Editing a minibinder against a bacterial toxin

The starting design is a helical minibinder of 81 residues, modelled against a bacterial toxin, or possibly one domain of it.

Target sequence: MRNKRIEFNTEKNDWLKKERGISFEEVIRAIESEAGLLDDVQHSLHKHQHVFVINMRGYAYNVPYVEDEEKIFLKTAYPSRKAKKIYKLK

Starting binder: DEEFAVLEGMFIRALQRLIRDMPGGSPELAELLRRLKEVEGDREAFRRVVRETMAAVERNAARISRLSLRHVRYLSREILQ

Predicted starting complex, target first:
């Protein structure tokens, strides 16, 4: 299988759980689900980064990430009203 | 319409990632990507090239990451329905 592992910073994950009620584990499940990954776009501000756009529990999230030969590293995850509109989520 | 245009962009970006991650690349898929960009905005032409693209994707499935394969399969269903 030519699948990269998906990694993240555990301290950031704890912050997400506490402050946003989400986790990178949930994010990974959405990325790996059949219909959870909506888009993969270049980051508007940090051109060396990309953003997964995901559907998680019917809401759109932007997930900035960086990537090398071995892994995908998730930087953060936040809800996006703009993405919800663009990708026609309910 | 604008909803279809969003799907076109999503598919093109998914295919770009798919090809980028293939060991050794694929001249066949790179040509199909070029053709998709040429017909972007023409719904029926785009759908025809997506059909050809998915045939090529499925022939190369063993060389494609699981994430990319799942993503293009989902988007193709949305485009071709």
């Amino acid at each position: 299988m030519r699948n990269k592992r998906i990694e993240f910073n555990t301290e950031k994950n704890d912050w997400l759980k506490k402050e946003r009620g989400i986790s990178f584990e949930e994010v990974i499940r959405a990325i790996e689900s059949e219909a959870g990954l909506l888009d993969d776009v270049q980051h508007s501000l940090h051109k060396h980064q990309h953003v997964f756009v995901i559907n998680m529990r019917g809401y759109a999230y932007n997930v900035p990430y960086v990537e090398d030969e071995e892994k995908i590293f998730l930087k953060t995850a936040y809800p996006s009203r703009k993405a919800k509109k663009i990708y026609k989520l309910k | 319409d604008e909803e279809f245009a969003v799907l076109e962009g999503m598919f093109i970006r998914a295919l770009q990632r798919l090809i980028r991650d293939m060991p050794g690349g694929s001249p066949e898929l790179a040509e199909l990507l070029r053709r998709l960009k040429e017909v972007e905005g023409d719904r029926e032409a785009f759908r025809r090239v997506v059909r050809e693209t998915m045939a090529a994707v499925e022939r190369n499935a063993a060389r494609i990451s699981r994430l990319s394969l799942r993503h293009v399969r989902y988007l193709s269903r949305e485009i071709l329905q």

The binder's first helix lies against the target's strands, near D39, D40 and E67, while its fourth helix meets the target's N-terminus and the stretch from I31 to D39. All structures and effects here come from computation, and none has been confirmed by experiment. Each design makes one edit to the template, meaning the best design so far, and is compared with it.

We begin with R17N in the first helix, where the arginine forms salt bridges with target D40 and E67 and a hydrogen bond with target Y65. What follows for predicted binding is severe impairment, and the model finds no reliable placement for the binder. Asparagine is short and neutral, so it probably cannot serve this acidic patch.

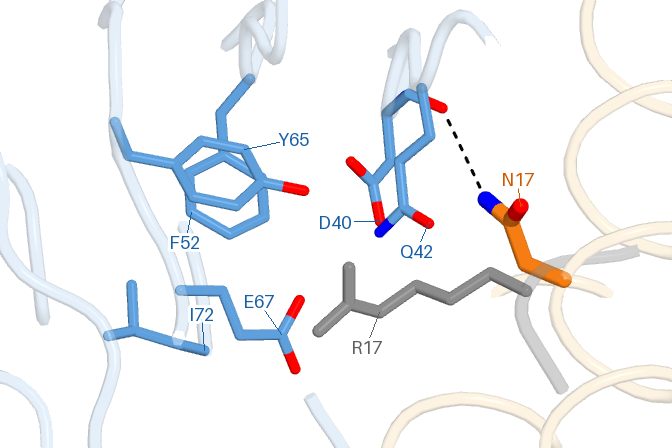
R17N near target D40, Y65 and E67, with the old side chain gray, the new one orange and target residues blue. Each close-up shows one of several predicted models, with close polar atoms joined by dashes; only those that persist from model to model count as bonds in the text.

Y74F removes the hydroxyl from a fourth-helix tyrosine that rests on target A35. Predicted binding holds about level, and the template stays. Phenylalanine lies against target E34 and A35, suggesting that the ring suffices.

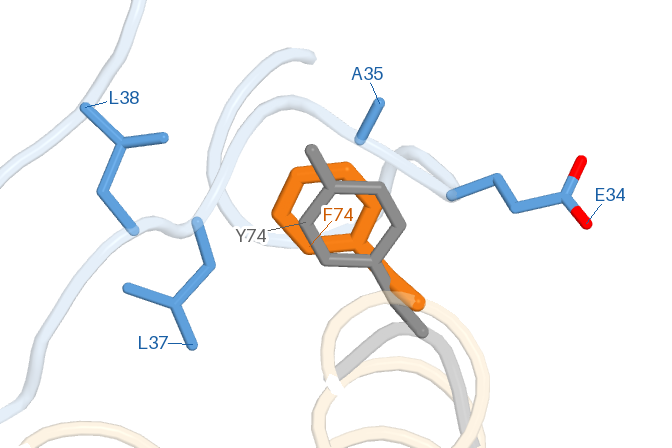
Y74F beside target E34, A35, L37 and L38.

R20N replaces a first-helix arginine that pairs with target E67. The computed verdict on binding is much worse, with no dependable pose. Losing positive charge and reach beside the target's acids is the likely cause.

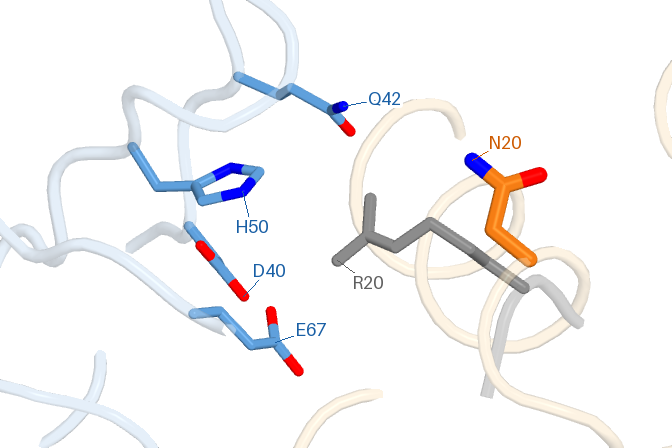
R20N near target D40, H50 and E67.

R17G removes the side chain that links to target D40, E67 and Y65. With the template as the baseline, the edit sharply lowers predicted affinity, and the docking becomes uncertain. Glycine may weaken the helix, but what it shares with asparagine is the missing long, charged side chain.

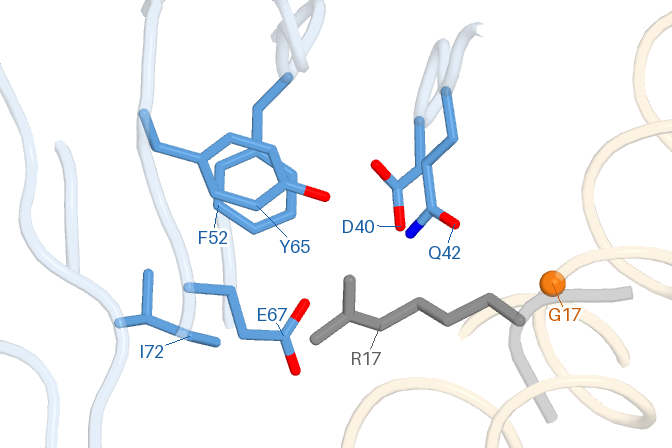
R17G near target D40, Y65 and E67.

A62P alters a third-helix alanine that only grazes target R2. Once the edit is made, the modelled interaction is strengthened, and this design becomes the template. The proline just brushes target M1, and binder H71 stops packing against target D39. These contacts do not explain the gain, though proline might stiffen the backbone usefully.

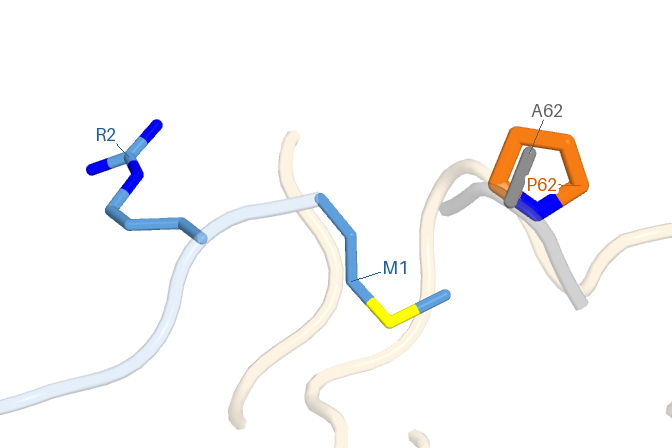
A62P beside target M1 and R2.

The binder is next changed by R13T, at a first-helix arginine that forms a salt bridge with target D39 and leans on V41. What follows for predicted binding is heavy impairment, without a trustworthy pose. Threonine presumably supplies neither the charge for the aspartate nor the length to cover the valine.

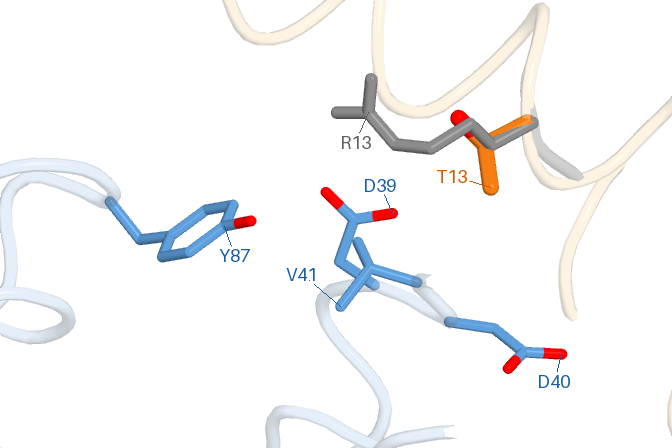
R13T overlaid on the template's pose, near target D39, V41 and Y87.

H71I replaces a fourth-helix histidine that hydrogen-bonds to the backbone of target L37 and L38 and packs against L37. Predicted binding worsens greatly, and the binder has no convincing position. Isoleucine's side chain cannot form hydrogen bonds, so the target's backbone probably loses a partner it needs.

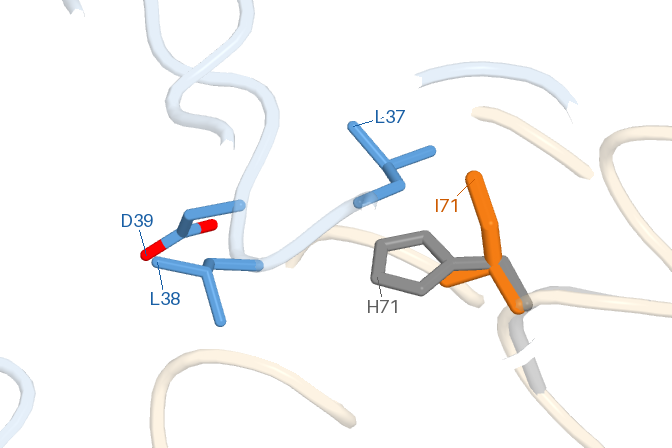
H71I overlaid on the template's pose, beside target L37, L38 and D39.

S65E lies in the loop before the fourth helix, where serine lightly touches target M1, R2 and N3. The computed verdict on binding is improved, and the template now carries A62P and S65E. The glutamate packs against target K4, without a salt bridge. Elsewhere, binder R20 gains a salt bridge with target D40, while binder R17 packs against D40 and nears the like charge of K4. The benefit may come from an acid beside that lysine, from the shifted arginines, or both.

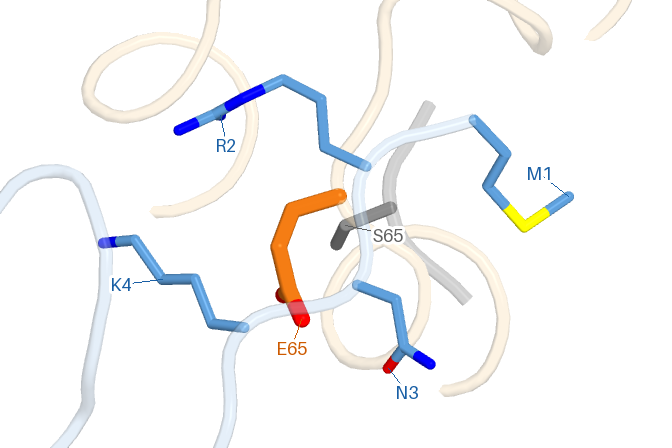
S65E beside target M1, R2, N3 and K4.

R17H puts a histidine where arginine now packs against target D40, pairs with D40 and E67, and sits near K4. Relative to the template, the edit lowers predicted affinity steeply and leaves the pose unresolved. Histidine is shorter and mostly neutral, so, like asparagine and glycine, it probably cannot sustain the salt bridges.

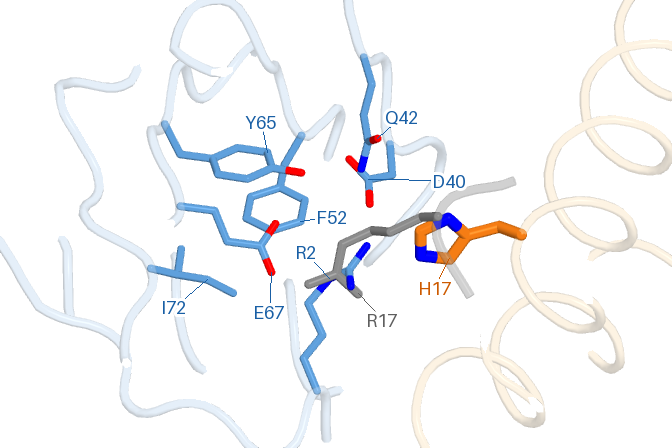
R17H near target D40, Y65 and E67.

L67S alters a fourth-helix leucine nestled against target I31, L37 and F52. Once it is made, the modelled interaction is badly undermined, and no credible complex emerges. A small polar serine would likely leave this hydrophobic patch unfilled.

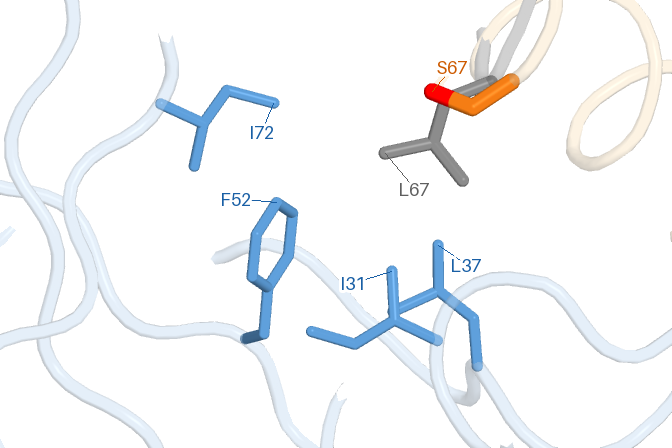
L67S overlaid on the template's pose, near target I31, L37, F52 and I72.

The binder is changed by L69E, at another fourth-helix leucine, which rests against target M1. What follows for predicted binding is strong impairment, again with an unreliable pose. A carboxylate is a poor partner for methionine, although disturbance of the binder's own fold could also contribute.

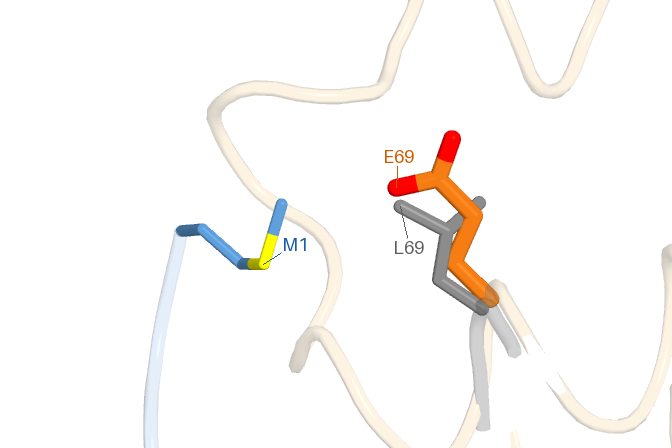
L69E overlaid on the template's pose, beside target M1.

R66E reverses a charge early in the fourth helix. This arginine packs against target M1 and N3, hydrogen-bonds to N3, makes a backbone-to-backbone hydrogen bond with R2 and forms a salt bridge with E32. Predicted binding worsens drastically, and the model cannot place the binder with confidence. Attraction to target E32 has plausibly turned into repulsion.

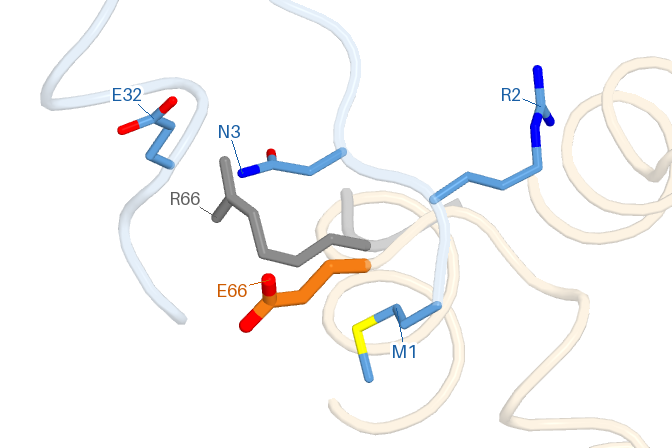
R66E overlaid on the template's pose, near target M1, R2, N3 and E32.

R66S puts a small neutral residue in place of the same arginine, between the target's N-terminus and E32. The computed verdict on binding is worse, though less so than with glutamate. Serine keeps the contact with target M1 and the hydrogen bonds to R2 and N3, and adds one to the R2 backbone. It loses the N3 packing and the E32 salt bridge, while binder R17 and R20 loosen their hold on target D40. Together, these designs suggest that removing the long, positive side chain is costly and reversing its charge costlier.

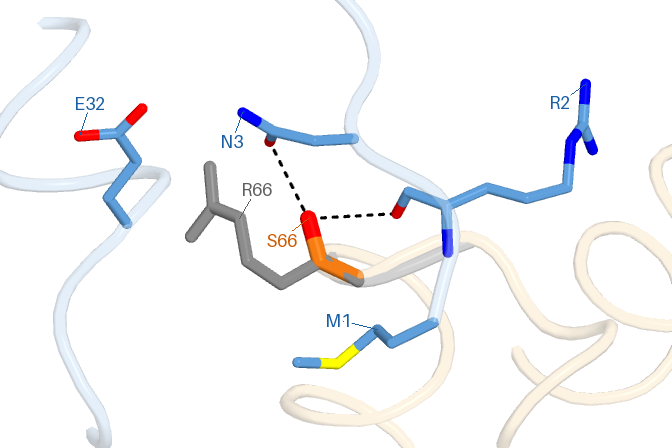
R66S near target M1, R2, N3 and E32.

M10V shortens a first-helix methionine that lies against target L38, D39 and Y87. With the template as the baseline, predicted affinity stays about the same, and the edit is not kept. Valine touches only D39, so packing from here against L38 and Y87 appears dispensable.

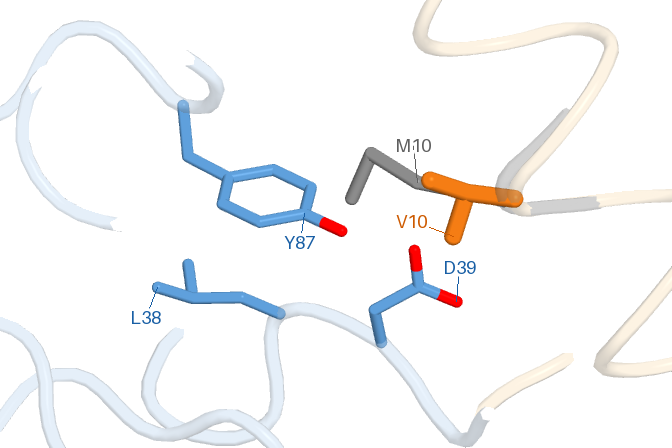
M10V near target L38, D39 and Y87.

P62V replaces the proline, whose backbone in the current template hydrogen-bonds to that of target M1. Once the edit is made, the modelled interaction is roughly preserved, and the template keeps proline. Valine makes the same backbone bond, which suggests that proline's rigid ring is not essential in this setting.

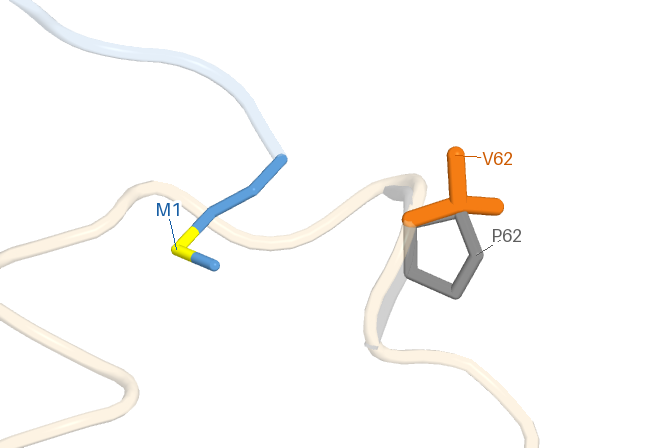
P62V beside target M1.

E3Y changes a glutamate near the start of the first helix that scarcely reaches target K88. What follows for predicted binding is enhancement, and the edit joins the template. Tyrosine packs against K88, probably because its broad ring offers the lysine's long side chain a better surface.

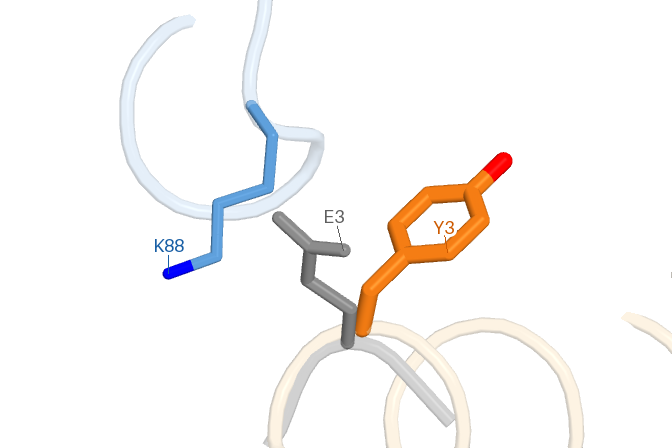
E3Y beside target K88.

The best design overall carries E3Y, A62P and S65E. It is predicted to bind far better than the starting design, and its interface is modelled with confidence.

Final binder: DEYFAVLEGMFIRALQRLIRDMPGGSPELAELLRRLKEVEGDREAFRRVVRETMAAVERNAPRIERLSLRHVRYLSREILQ

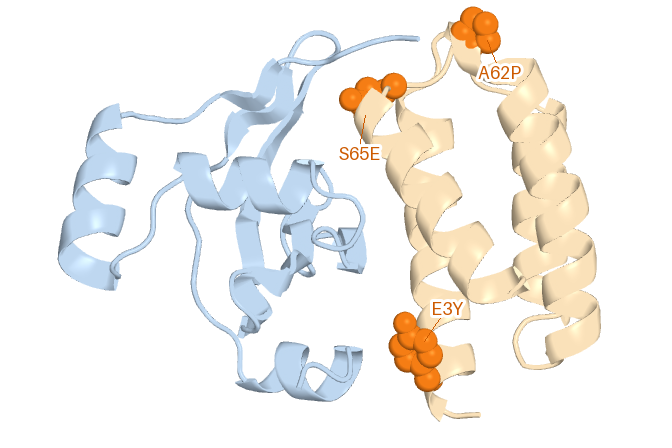
The whole final complex, with the target pale blue, the binder pale orange and the side chains that differ from the start as orange spheres.

Against this target, the predictions favor long, positive side chains at binder positions 13, 17 and 20, facing the acidic patch of target D39, D40 and E67. On the fourth helix, they favor a hydrogen-bonding residue such as H71 for the backbone of target L37 and L38, hydrophobic L67 for target I31, L37 and F52, and hydrophobic L69 for target M1. Arginine is also preferred at binder position 66, although its salt bridge to target E32 is absent from the final model, so its packing along the target's N-terminus may matter too.

At the edges, the predictions favor tyrosine at binder position 3 against target K88, glutamate at 65 beside target K4, and proline or valine at 62. Binder position 10 tolerates valine, and 74 tolerates phenylalanine. The edits to avoid are those that put shorter, neutral residues in place of these arginines, remove hydrogen bonding at 71, make 67 small and polar, or place an acid at 66 or 69.